# A nanobody against an IrrE N-terminal-like domain

The surface this nanobody covers is made largely of loops, with helices contributing several acidic side chains and an exposed loop supplying a phenylalanine. It belongs to the IrrE N-terminal-like domain-containing protein of Polaromonas naphthalenivorans. All structures here are computer models, and all binding outcomes are predictions drawn from them.

Target sequence: MPLTRRQPGSGPELSRRIAMSTQQVFNFLALAGLPVCWVDGASGFVPGVRILNGVLAIDPRKALASDVLHEAGHLCVVPGRFRHLMGEDVDAGVQAMLAQCRHLDPDDPLMVQVMQSGECEATAWSWAAGMHLGLDPQIIIENASFEGTGAQLRLALKMGHHFGVHGPTSGPVFPHLRRWLQTH

Starting nanobody: QVQLVESGGGLVQAGGSLRLSCAVSGRTVSTFTMGWFRQAPGKEREFVAGIRANSIRTYVADSAKGRFTISRDNAKNSVYLQMDSLKPEDTALYYCAAADPSSEYKGPDPETYDYWGQGTQVTVSS

Numbering runs sequentially along each chain, without an antibody numbering scheme. Substitutions are always in the binder and are made to the current lead, initially the starting nanobody.

## CDR2 and CDR3 along the Phe45 loop

Trial 1 combines Tyr105→Asp and Pro108→Ala in CDR3 and scores far below the current lead. Tyr105 lies against target Gly44 and Phe45, and Pro108 against target Pro47. The variant has no reliable pose, perhaps because a small, charged aspartate covers this nonpolar loop poorly.

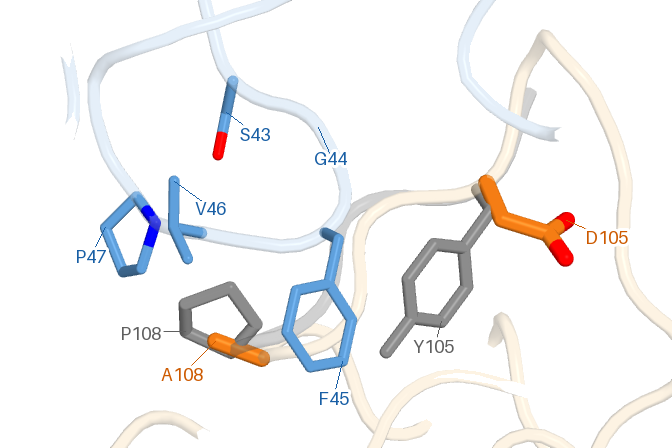
Tyr105→Asp and Pro108→Ala near target Gly44, Phe45 and Pro47, with old side chains gray, new ones orange and target residues blue. In every panel, a dashed line is a polar contact in that particular model; only those that persist from model to model count as bonds in the text.

Trial 2 makes Gly50→Met, Arg57→Asn and Thr58→Phe in CDR2, and comes out far behind in the prediction. Arg57 contacts target Phe45, His70 and Phe146 and pairs with Asp67, while Thr58 hydrogen-bonds to the target backbone at Ala144, Phe146 and Glu147. Shortening one and enlarging the other may disrupt both sites, although the new placement is uncertain.

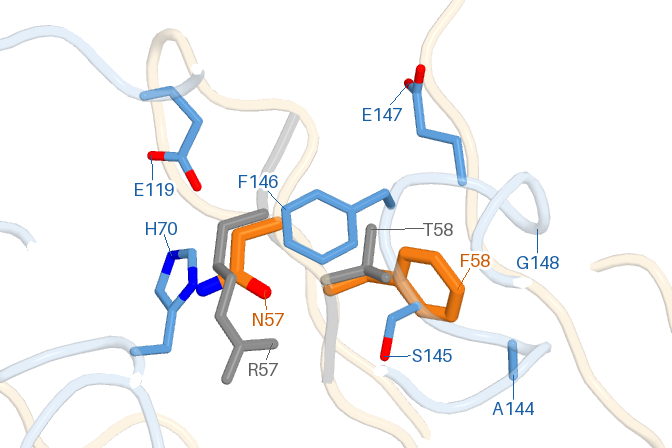
Arg57→Asn and Thr58→Phe near target His70, Phe146 and Glu147, overlaid on the earlier design's pose.

With Ser103→Lys and Gly107→Ala in CDR3, trial 3 also scores far lower and lacks a dependable pose. The original residues bond through backbone, Ser103 with target Arg50 and Gly107 with target Gly44. Lysine near that arginine could be repelled.

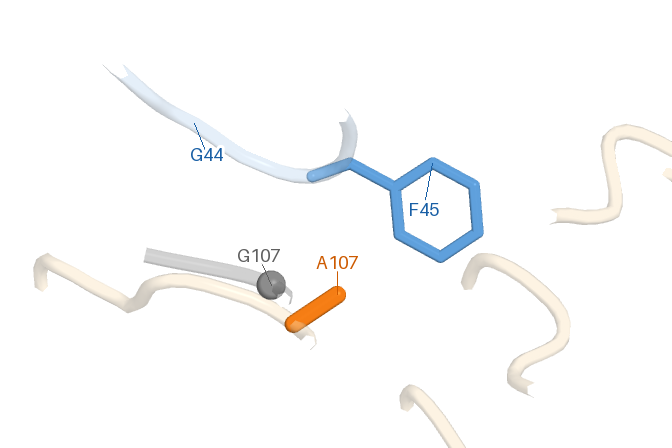
Gly107→Ala beside target Gly44 and Phe45.

Trial 4 introduces Gly50→Leu, Arg52→Glu and Pro101→Leu and falls far behind. Binder Arg52 forms salt bridges with target Glu71 and Glu88, so glutamate would turn attraction into repulsion. Leucines beside target Phe45 and Asp89 might add crowding, but no trustworthy complex emerges to show it.

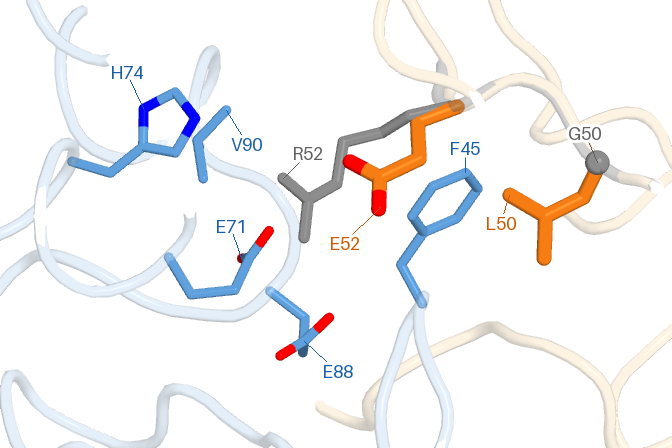
Arg52→Glu and Gly50→Leu near target Phe45, Glu71 and Glu88, superimposed on the earlier design's pose.

## CDR2 around His70 and Phe146

Arg57→Tyr with Gly107→Arg, in trial 5, scores below the current lead. Tyrosine adds contact with target Val46 and trades the Asp67 salt bridge for a hydrogen bond. Arg107 reaches target Phe45 and Pro47 and bonds to the Phe45 backbone. These contacts do not clearly explain the decline.

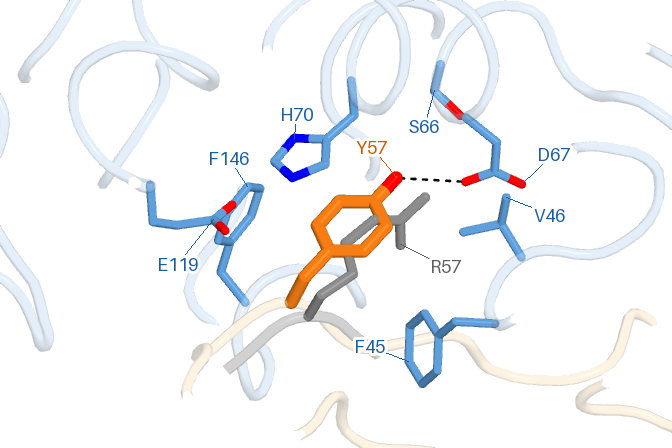
Arg57→Tyr among target Phe45, Val46, Asp67, His70 and Phe146.

Trial 6 pairs Arg57→His with Thr58→Val and comes out far behind, with its position on the target unresolved. Histidine lacks arginine's reach toward target Asp67. Valine has threonine's shape but no hydroxyl to offer the target backbone.

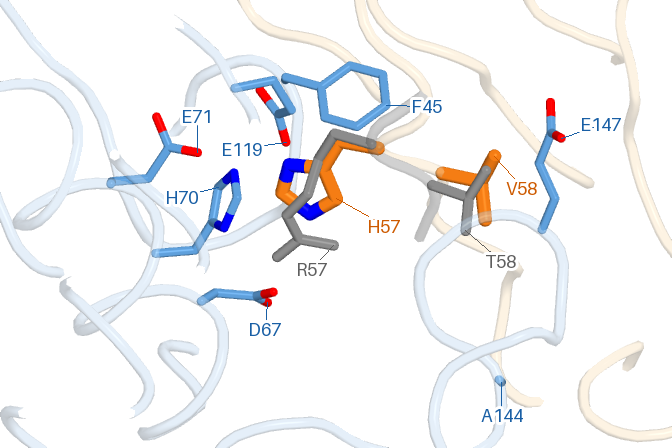
Arg57→His and Thr58→Val near target Asp67, His70 and Glu147.

In trial 7, Arg52→Leu and Tyr59→Val score far below the current lead and leave the pose uncertain. Leucine cannot pair with the target's glutamates, and valine probably cannot replace the ring spanning target Phe45, Val46 and Pro47.

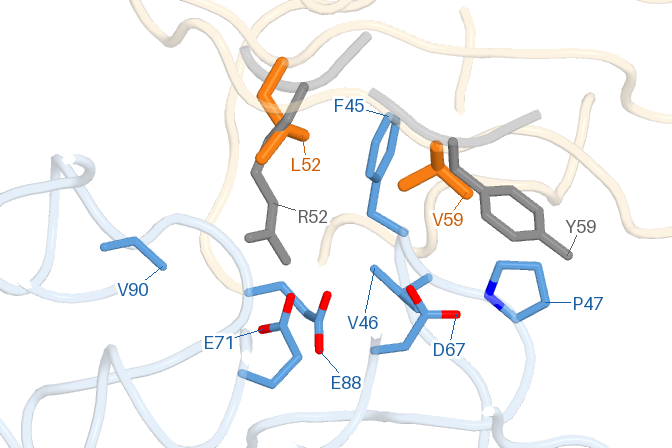
Tyr59→Val and Arg52→Leu near target Phe45, Pro47, Glu71 and Glu88.

Trial 8, Arg57→Leu with Ser102→Phe, lands far behind in the prediction. Leucine gives up the salt bridge to target Asp67, while a bulky ring replaces a serine that only grazes target Glu88. Either could account for the absence of a settled pose.

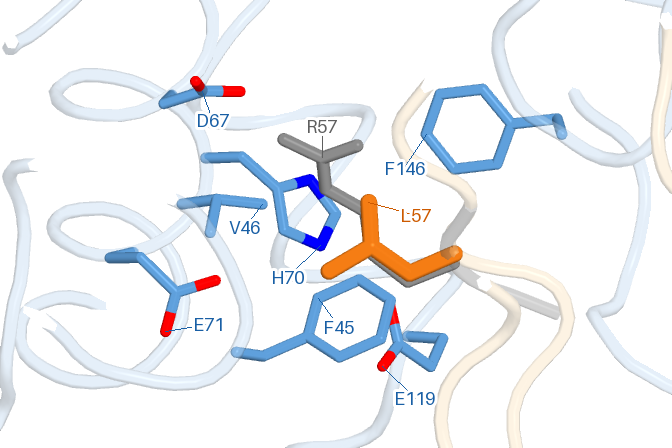
Arg57→Leu near target Phe45, Asp67, His70 and Phe146.

Ile51→His, Arg52→Tyr and Ser103→Met make up trial 9, which scores far lower and cannot be placed reliably. The substitutions alter residues facing target Glu147 and Arg50, and again remove the positive charge between target Glu71 and Glu88, a plausible cause.

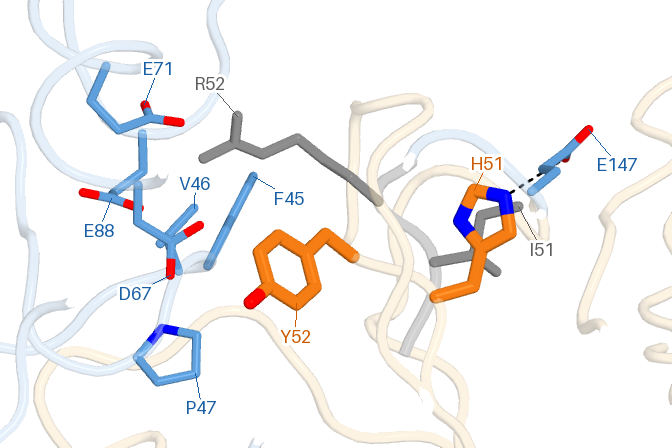
Arg52→Tyr and Ile51→His near target Glu71, Glu88 and Glu147.

## The acidic patch and the edge of CDR3

Trial 10 makes Asn54→Gly and Pro101→Ser and comes out about level, so the current lead stays. Contact with target Asp91 fades, and position 101 leaves target Asp89. Binder Ser102 now meets Asp89 and Ile56 meets target Glu147, which may compensate.

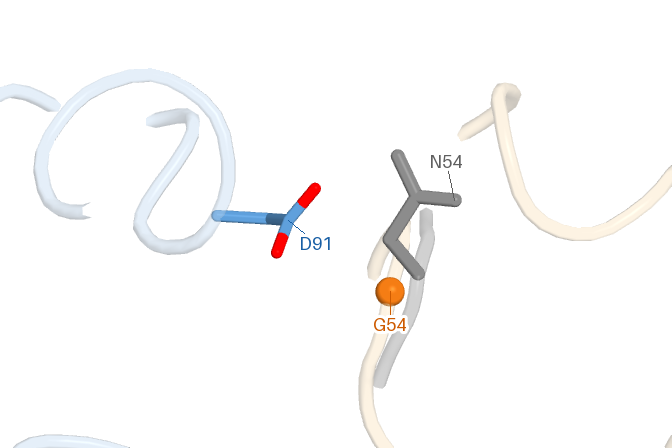
Asn54→Gly beside target Asp91.

Trial 11 combines Ser55→Lys, Thr58→Gly and Glu104→Met and scores far below the current lead, without a credible pose. Lysine may be too long to replace serine's hydrogen bond to target Glu119, and glycine removes the threonine hydroxyl. Glu104 only brushes target Arg50 to begin with.

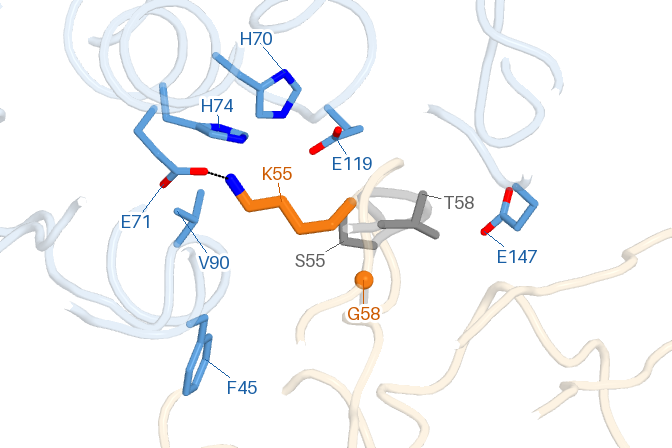
Ser55→Lys and Thr58→Gly near target Glu119 and Glu147.

Tyr105→Phe with Pro108→Ala, in trial 12, scores about the same and is not retained. Phenylalanine keeps the contact with target Phe45 and the backbone bond to Arg50, while Ala108 loses touch with Pro47. This variant differs from that of trial 1 only at position 105, so aspartate explains the gap between them. The ring appears to matter more than its hydroxyl.

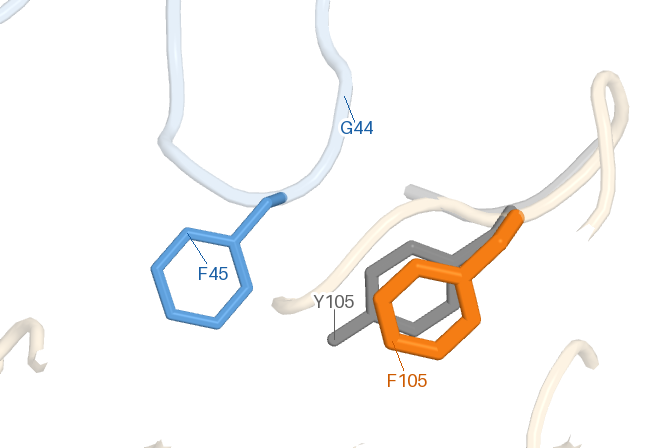
Tyr105→Phe beside target Gly44 and Phe45.

## The aromatic cluster and its polar border

Trial 13 brings together Thr33→Ile in CDR1, Arg57→Phe and Gly107→Ala, and comes out far ahead in the prediction. All are carried forward. Ile33 maintains contact with target Phe45, and Ala107 gains it. Phe57 gives up the salt bridge but nestles among target Phe45, Val46, His70 and Phe146. Binder Tyr59 leaves Val46 and hydrogen-bonds to target Asp67, and Arg52 adds a bond to the Glu88 backbone.

Better nonpolar packing is a likely explanation, though no single substitution can be credited. Ala107 is evidently tolerated here, which casts suspicion on Lys103 in trial 3.

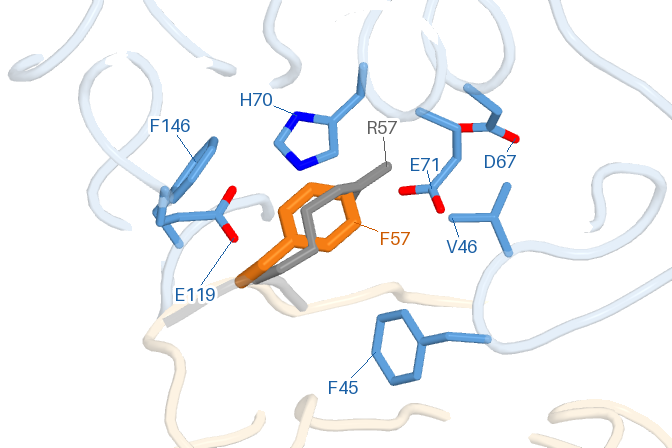
Arg57→Phe among target Phe45, Val46, His70 and Phe146.

Trial 14 applies Asn54→Arg, Phe57→Leu and Thr112→Ser and scores below the new lead. Arg54 forms a salt bridge with target Asp91, but Leu57 misses target Val46. Binder Tyr105 loses contact with target Glu88, and Arg52 loses its bond to that residue's backbone. Position 112 stays clear of the target, so leucine's poorer fit seems the likelier cause.

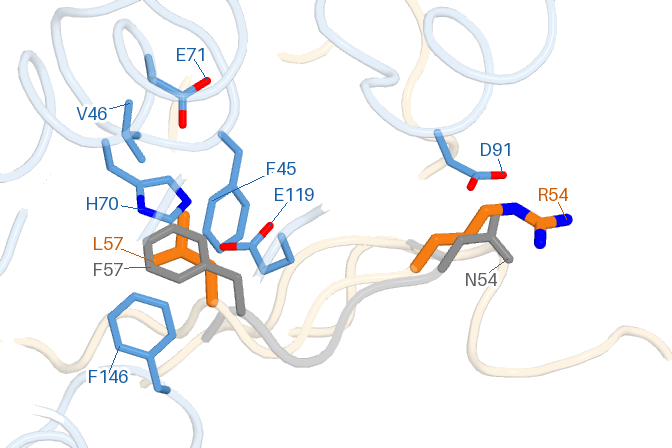
Phe57→Leu and Asn54→Arg near target Phe45, Val46, Phe146 and Asp91.

With Thr58→Arg and Tyr59→Thr, trial 15 falls far behind and gives no dependable complex. Arginine probably cannot reproduce threonine's close backbone bonding, and Thr59 is short for a site spanning target Phe45, Pro47 and Asp67.

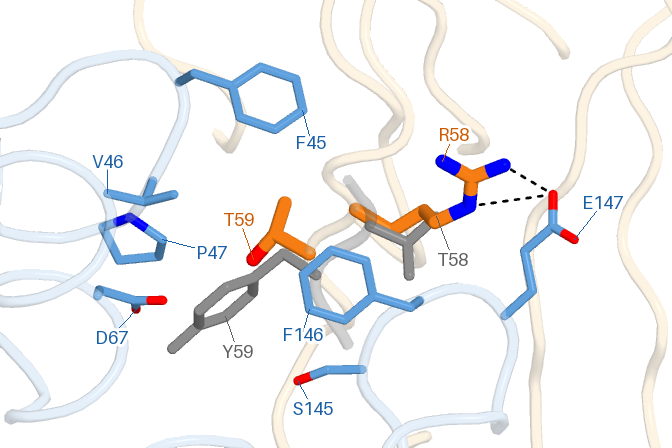
Tyr59→Thr and Thr58→Arg near target Phe45, Asp67 and Glu147.

Trial 16 pairs Asn54→Arg with Pro108→Gly and scores above the current lead, so both are kept. Arg54 now bridges target Asp89 and Asp91, a natural match of charges. Gly108 gives up target Pro47, while binder Ile56 gains Glu147 and Tyr59 regains Val46. The salt bridges may drive the gain, although glycine's flexibility could contribute.

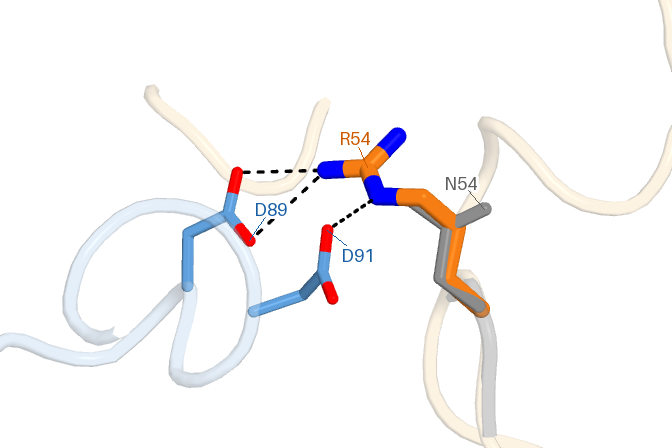
Asn54→Arg beside target Asp89 and Asp91.

## Backbone contacts at Phe45 and Glu147

Ile56→Lys and Ala107→Asn, in trial 17, come out ahead in the prediction and join the current lead. Lys56 largely withdraws from target Phe146 and Glu147, though its charge may suit the acidic surroundings. Asn107 keeps the backbone bond to target Gly44, adds one to the Phe45 backbone and reaches Val46 and Pro47. A compact amide plausibly fits this loop well.

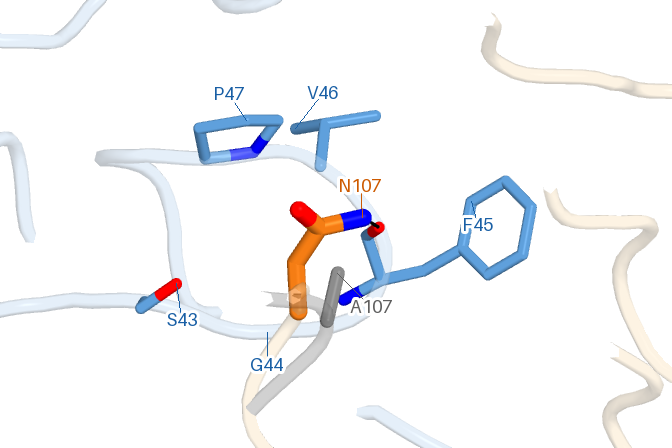
Ala107→Asn along target Gly44, Phe45, Val46 and Pro47.

Trial 18 makes Thr58→Ile and Asn107→Leu and scores far below the current lead. Ile58 touches target Ser145 and Glu147 but loses threonine's hydrogen bonds. Leu107 keeps the Gly44 bond but loses the Phe45 backbone bond and the contacts with Val46 and Pro47. Nearby, binder Arg52 loses its bond to the Glu88 backbone, Tyr59 leaves Phe45, and Arg72 loses its bond to Glu147. Nonpolar bulk seems a poor substitute for these polar groups.

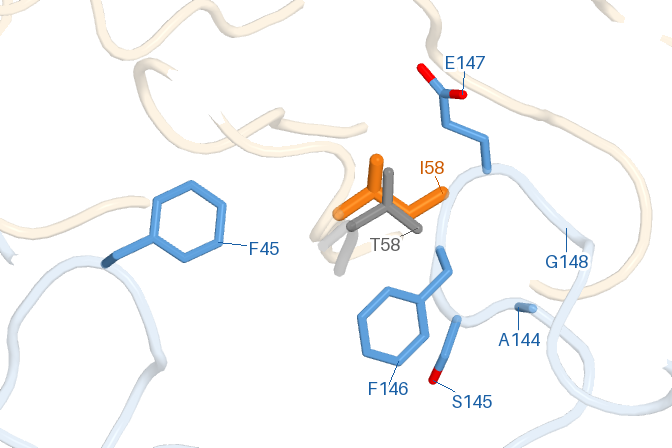
Thr58→Ile near target Ala144, Ser145, Phe146 and Glu147.

## The interface as a whole

The best design is that of trial 17, carrying Thr33→Ile, Asn54→Arg, Ile56→Lys, Arg57→Phe, Ala107→Asn in place of the original glycine, and Pro108→Gly. It scores far above the starting nanobody, and its interface is modelled with confidence.

Final nanobody: QVQLVESGGGLVQAGGSLRLSCAVSGRTVSTFIMGWFRQAPGKEREFVAGIRARSKFTYVADSAKGRFTISRDNAKNSVYLQMDSLKPEDTALYYCAAADPSSEYKNGDPETYDYWGQGTQVTVSS

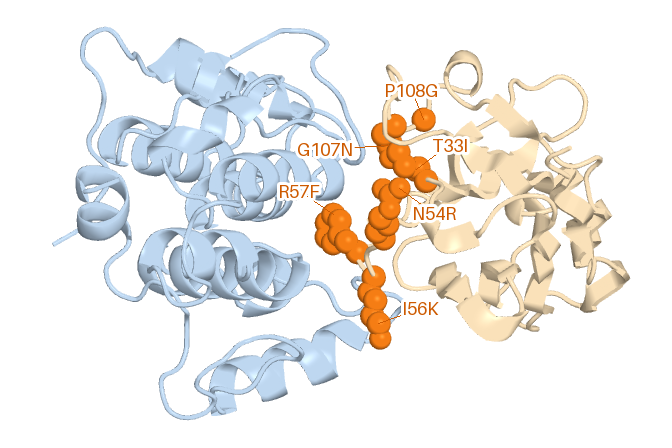
The final complex, with the target pale blue, the binder pale orange and side chains that differ from the start shown as orange spheres.

The predictions favor a nonpolar center around target Phe45, supplied by binder Ile33, Phe57, Tyr59 and an aromatic ring at 105. Around it they favor positive charge facing acids, with Arg52 at target Glu71 and Glu88 and Arg54 at Asp89 and Asp91. Small polar side chains complete the fit: Ser55 at target Glu119, Thr58 at the backbone around Phe146, and Asn107 along the Phe45 loop. Binder positions 56 and 108 appear able to give up their contacts.

The predictions disfavor aspartate at 105, smaller residues in place of Phe57 or Tyr59, and any tested replacement of Arg52 or Thr58. Because substitutions were always tried in groups, these preferences are mostly inferences, best supported where different combinations point the same way.